The target was a Dabb family protein from Citrobacter freundii.

Target sequence: MIRHIVFLSLRKEISKRSVECLMRYFEYVANNVEGCMGFEWGENICNEDVRAGYTHCVVISFRSLIAKETYLILDEHQKLSARLRMAASDIAVADIDVSNVI

Starting nanobody, numbered sequentially rather than by an antibody scheme: QVQLVESGGGLVQAGGSLRLSCAASGISEKLSEAAWYRQDPGKQRALVARIFSKGRTNYDDSVKGRFTISRDNAKNTVHLQMNSLKPEDTAVYYCNAFDVAEMEDYWGQGTQVTVSS

Every structure and outcome below came from computational prediction, and nothing was measured in an assay.

The first mutant, with binder edits S53->F, R56->L and F98->Y, was predicted to be a weaker hit than its parent, the starting design. In CDR2, S53 had grazed target Y28 and R56 had hydrogen-bonded to the backbone of target C36, while F98 in CDR3 had rested against target C21 and R24. Leucine's side chain cannot make that hydrogen bond, and the other edits added bulk. The mutant could not be placed reliably on the target, so its new contacts were unknown.

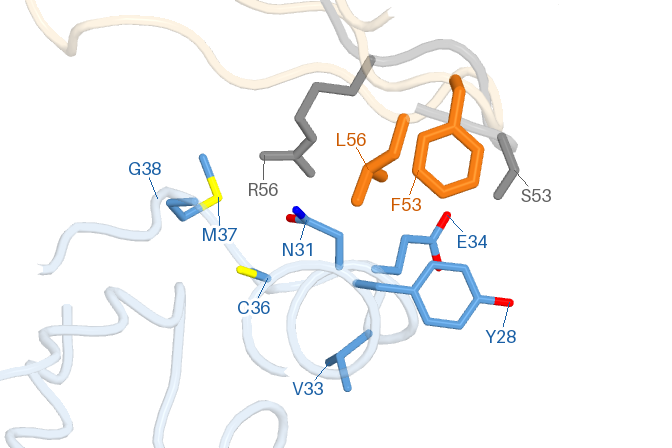
R56->L and S53->F near target Y28, N31 and C36, with old side chains gray, new ones orange and target residues blue. Here and below, any dashes link polar atoms that lie close in one sampled model; a bond that most other predictions lack is treated as absent in the text.

S53->A with E104->R was a probable impairment. Binder E104, in CDR3, had formed a salt bridge with target R17, so the edit put a positive charge where it would face another. That seemed a likelier problem than trimming the marginal S53, but the edits came together and the predicted complex was too uncertain to check.

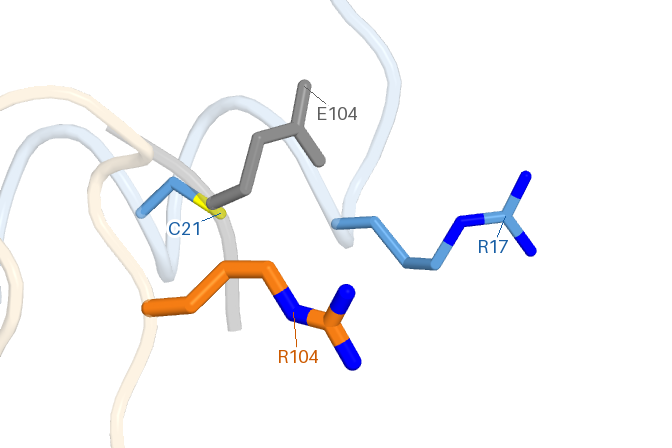
E104->R beside target R17 and C21.

R56->K, V100->A and M103->F were predicted to make the binder much tighter, and this mutant became the parent. Binder K56 hydrogen-bonded to target N31, where arginine had reached the C36 backbone. In CDR3, A100 still lay against target Y25 and Y28, and F103 occupied methionine's spot among target C21, L22, Y25 and R83. With the CDR3 partners unchanged, any gain there presumably came from fit: a rigid ring on a largely hydrophobic patch, or less crowding at the tyrosines. No edit could be credited individually.

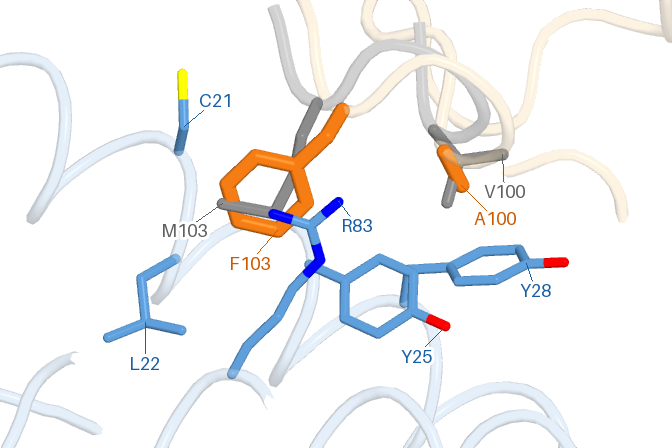
M103->F and V100->A against target C21, L22, Y25, Y28 and R83.

For predicted binding, N96->Y with A100->L was severely detrimental. Binder N96 in CDR3 had hydrogen-bonded to target R24, and A100 had sat against the target's two tyrosines. Both replacements were considerably larger and may have held the loop off the target helix, although no dependable binding mode emerged to show it.

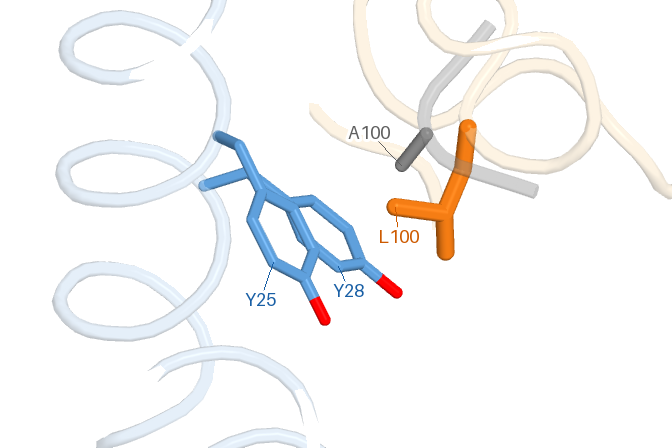
A100->L next to target Y25 and Y28.

The binder with F98->Y, E104->G and D105->N was predicted to be a far weaker hit than the parent. Its E104 and D105 had both paired with target R17, and D105 also with R24, so these edits neutralized the acidic end of CDR3. Tyrosine also added a hydroxyl to a ring that had been nestled against target C21, R24 and Y25. Either could have hurt, and the mutant's position on the target was unresolved.

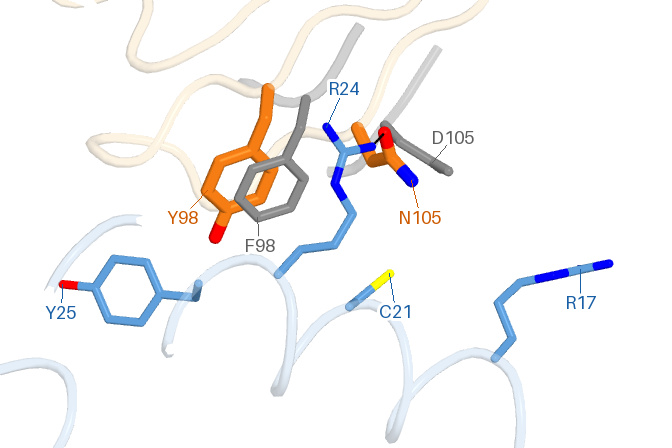
F98->Y and D105->N near target R17, C21, R24 and Y25.

S32->R, R50->I and D105->S together were a probable impairment, and a large one. Binder S32 in CDR1 had leaned on target Y28, R50 in CDR2 had paired with target E27, and D105 had bridged the two target arginines. The edits removed complementary charges from two loops and put a long side chain in a small one's place. No credible complex was predicted, leaving the cause open.

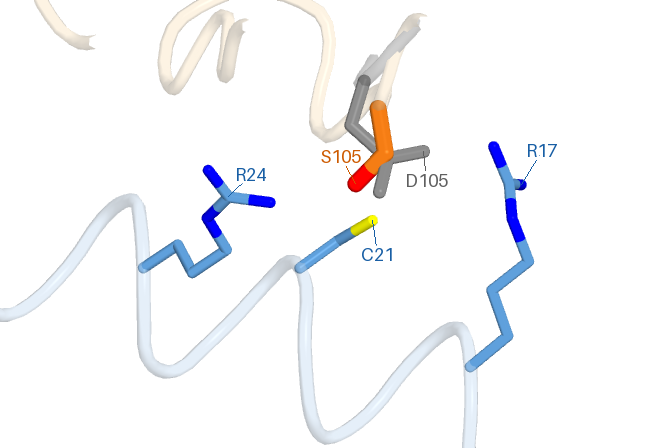
D105->S near target R17, C21 and R24, with the mutant overlaid on the parent's pose.

N58->K was predicted to make the binder tighter, and it was carried into the new parent. The asparagine in CDR2 had only brushed target E27. Lysine formed a salt bridge with E27 and a hydrogen bond to the backbone of target F39, on a strand. As a lone edit, it was good evidence that a long, positive side chain suited this spot, even though binder R50 now sat close to the like-charged target R24.

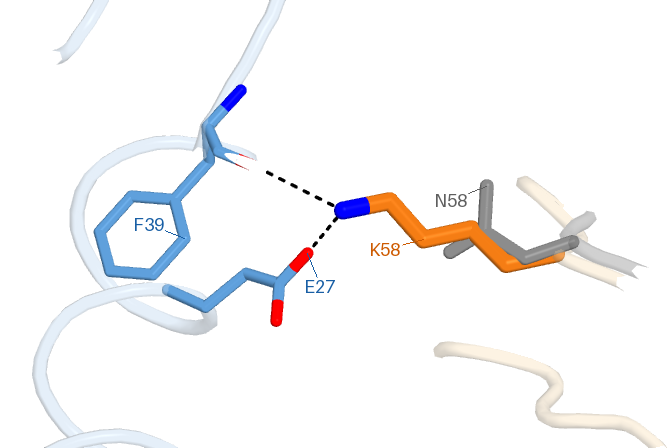
N58->K with target E27 and F39.

K54->N with E104->D was computed to be beneficial for binding, and both edits joined the parent. Binder K54 in CDR2 had hardly reached target N31 and N32, whereas asparagine hydrogen-bonded to the N31 backbone. D104 kept the salt bridge to target R17 on a shorter side chain, and binder K56 picked up a hydrogen bond to the target's C36 backbone. The added backbone bonds were a plausible source of the gain, but neither edit was tried alone.

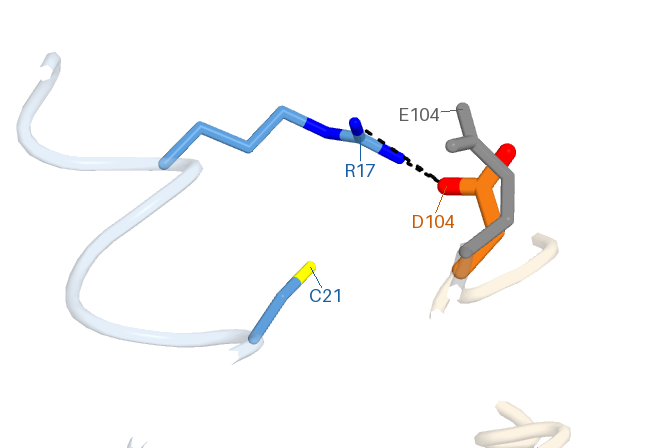
E104->D beside target R17 and C21.

The binder with A35->I, A100->L and D105->G came out as a far weaker predicted hit. Position 35 in CDR1 only skimmed target R24 with either side chain, and L100 met the same target tyrosines as alanine. The clearest change was at 105, where glycine gave up the salt bridges to target R17 and R24. Binder E33 gained some packing against R24, evidently too little. I would suspect the lost charge first, with crowding by leucine also possible.

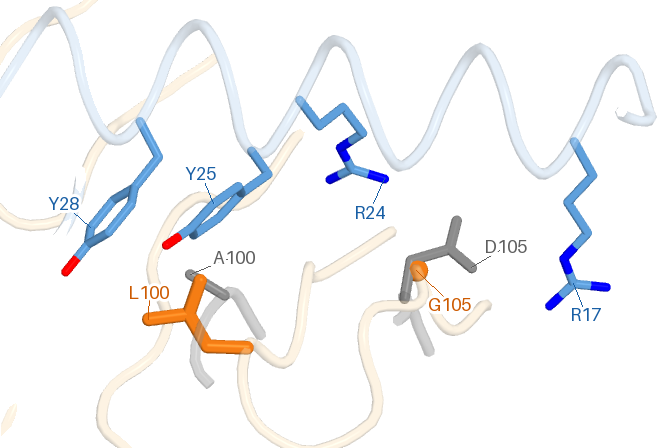
A100->L and D105->G with target R17, R24, Y25 and Y28.

E33->D, K58->N and D105->E amounted to a probable major impairment. Binder D33 in CDR1 kept the salt bridge to target R24 and no longer crowded the like-charged E27. N58 undid an earlier gain, trading the E27 salt bridge and F39 backbone bond for a hydrogen bond to E27. E105 still paired with target R17 and R24 and lay against R17 and C21, but it also came near the negative target E20. The reversion probably cost something, and that repulsion may have added to it.

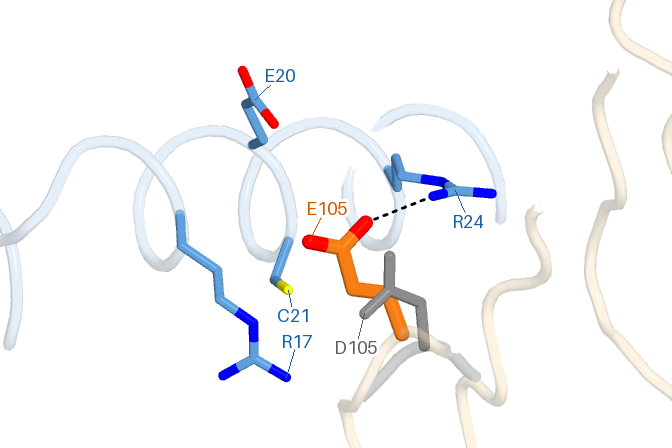
D105->E among target R17, E20, C21 and R24.

S32->N with A100->V likely made the binder looser than the parent, by prediction. Asparagine at binder position 32 kept only a glancing contact with target Y28, where serine had sat against the ring. Valine touched target Y25 and Y28 just as alanine had. One possible reading was that its extra bulk pushed on the tyrosines without finding new partners, though this pair could not separate the two effects.

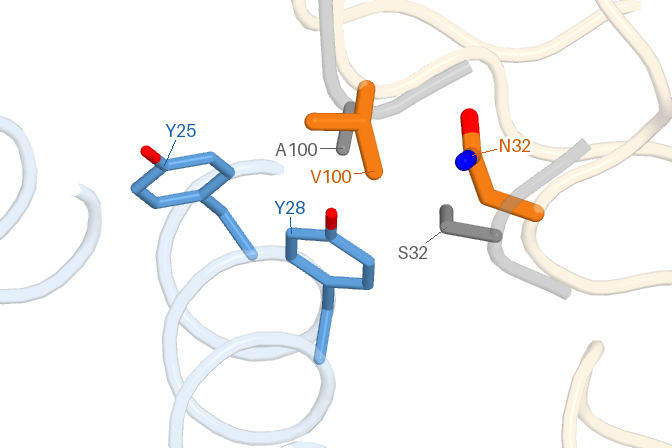
A100->V and S32->N against target Y25 and Y28.

For modelled binding, E33->S alone was detrimental. Binder E33 had formed a salt bridge with target R24 while sitting unfavorably near target E27, and serine made no consistent contact. Binder N96 also lost its hydrogen bond to R24. Binder F52 and K56 gained contact with target N31, and K56 bonded to the target's V33 backbone, but these did not compensate. Holding R24 was apparently worth more than relieving the repulsion.

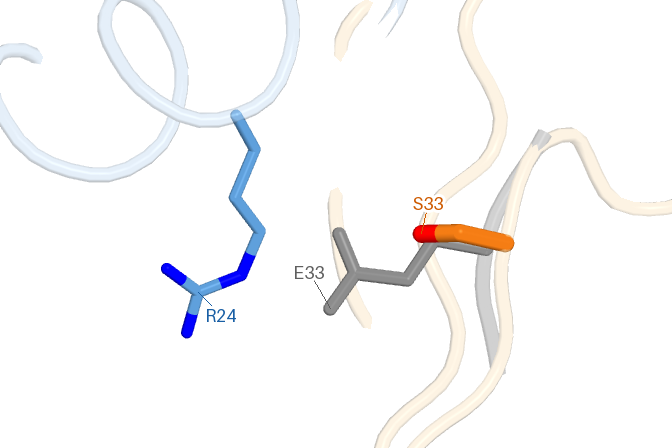
E33->S beside target R24.

The binder with R50->L and F98->Y was a much weaker hit in the prediction. Binder R50 had the mirror image of E33's situation, pairing with target E27 while lying near target R24, and leucine removed both the attraction and the repulsion. Tyrosine again put a hydroxyl on the ring facing target C21, R24 and Y25. Without a trustworthy docked structure, the loss could not be pinned on either.

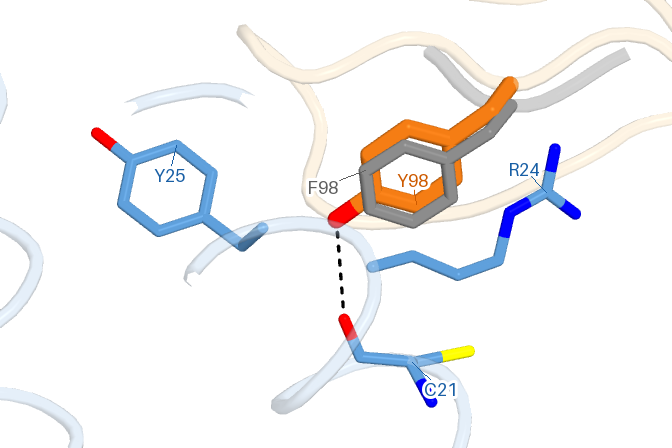
F98->Y against target C21, R24 and Y25.

F98->E with A100->W was a probable impairment, and a severe one. Both binder positions had pressed against the target helix, sharing Y25 as a partner. Glutamate might have paired with target R24, but it sacrificed the aromatic surface, while tryptophan demanded far more room than alanine. The prediction did not settle on a reliable arrangement.

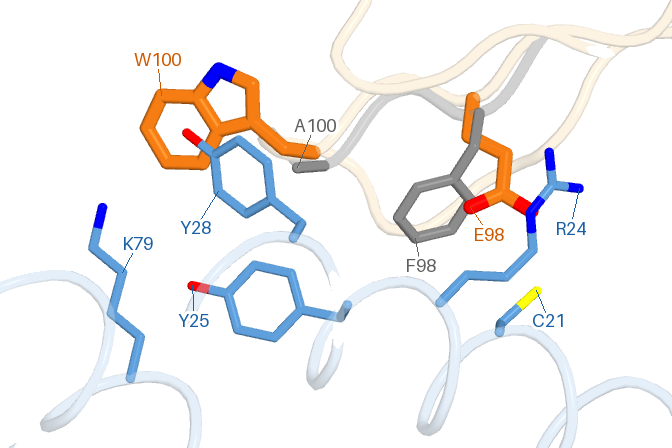
A100->W and F98->E near target C21, R24, Y25 and Y28, with the mutant overlaid on the parent's pose.

S32->N with E102->A was predicted to leave the binder neither tighter nor looser, and the parent was kept. This time asparagine stayed against target Y28, as serine had. Binder position 102 in CDR3 made no lasting target contact as either glutamate or alanine. Since S32->N looked tolerable here, A100->V became the likelier cause of the earlier loss when those two were combined.

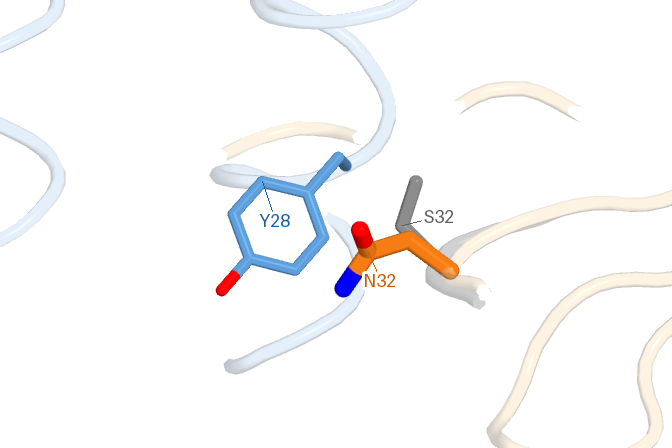
S32->N next to target Y28.

For predicted binding, F98->D with D104->E was strongly detrimental. Glutamate at binder position 104 had paired with target R17 in earlier parents, so it seemed unlikely to explain such a large drop. Suspicion fell on replacing the ring that covered target C21, R24 and Y25 with a short, charged group that is costly to bury. The mutant's placement was too doubtful to confirm this.

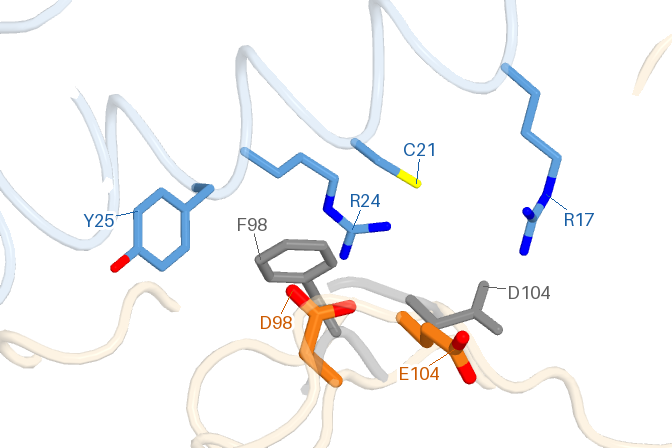
F98->D and D104->E near target R17, C21, R24 and Y25, with the mutant overlaid on the parent's pose.

The binder with F98->W and D105->E was expected to be a far weaker hit than the parent. Both edits preserved chemical character while adding size, with a larger ring facing target C21, R24 and Y25 and a longer acid facing R17 and R24. No convincing complex resulted. This suggested that shape mattered here as well as chemistry, at one position or both.

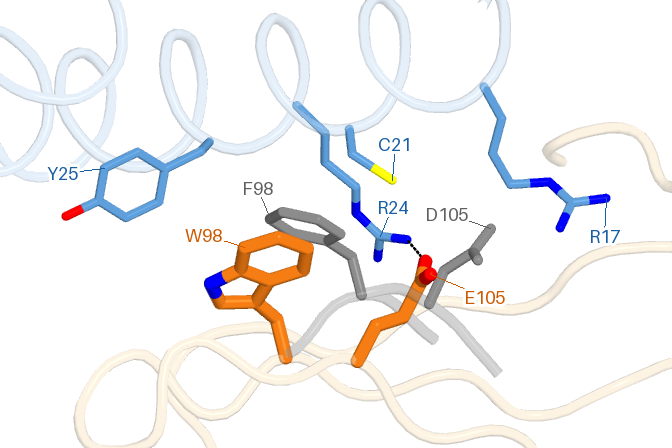
F98->W and D105->E with target R17, C21, R24 and Y25.

E33->F, R50->L and D105->S were a probable impairment on a large scale. They removed binder charges from every CDR: E33 had paired with target R24, R50 with E27, and D105 with R17 and R24. Hydrophobic groups and a short hydroxyl were presumably poor substitutes opposite such a charged surface, though the new contacts could not be established.

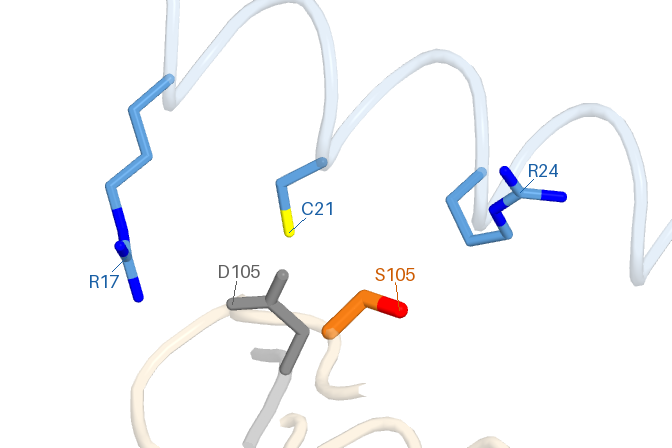
D105->S near target R17, C21 and R24.

A101->E was predicted to make the binder about as tight as the parent, which stayed in place. The alanine in CDR3 had no regular target contact, and glutamate only just reached target K79 without forming a salt bridge. An opposite charge at the rim apparently added little when it was so loosely engaged.

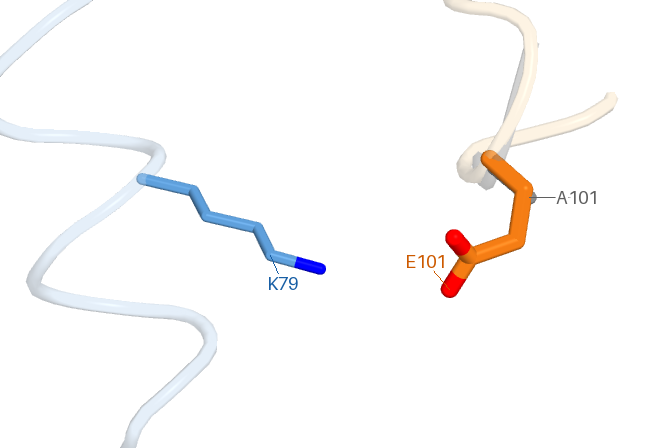
A101->E near target K79.

The best design overall carried K54->N, R56->K, N58->K, V100->A, M103->F and E104->D. It was predicted to bind far better than the start, with moderate confidence in the modelled interface.

Final sequence: QVQLVESGGGLVQAGGSLRLSCAASGISEKLSEAAWYRQDPGKQRALVARIFSNGKTKYDDSVKGRFTISRDNAKNTVHLQMNSLKPEDTAVYYCNAFDAAEFDDYWGQGTQVTVSS

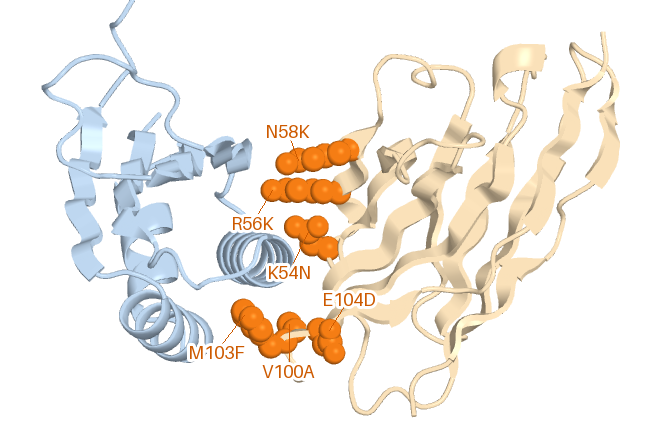
The whole final complex, with the target pale blue, the binder pale orange and side chains that differ from the start as orange spheres.

On this target, the predictions favored a binder that covered the helical patch of C21, L22, Y25 and Y28 and matched the charges beside it. CDR3 did most of the covering, with phenylalanines at binder positions 98 and 103 and a small alanine at 100, while S32 rested on target Y28. Target R17 and R24 called for acids, supplied by binder E33, D104 and D105, with N96 adding a hydrogen bond to R24. Target E27 called for positive partners, binder R50 and K58, with F52 lying against it. Binder N54, K56 and K58 provided hydrogen bonds to the target backbone at N31, C36 and F39. Single edits supported E33 and K58 directly, while the other preferences rested on contacts and combined edits.

The predictions argued against removing or reversing those charges, enlarging position 100, or replacing F98 or D105, even with close relatives. Every mutant altered at 98 or 105 fared worse, though always alongside other edits. Binder positions 101 and 102 looked tolerant, but the edits tried there brought no predicted gain.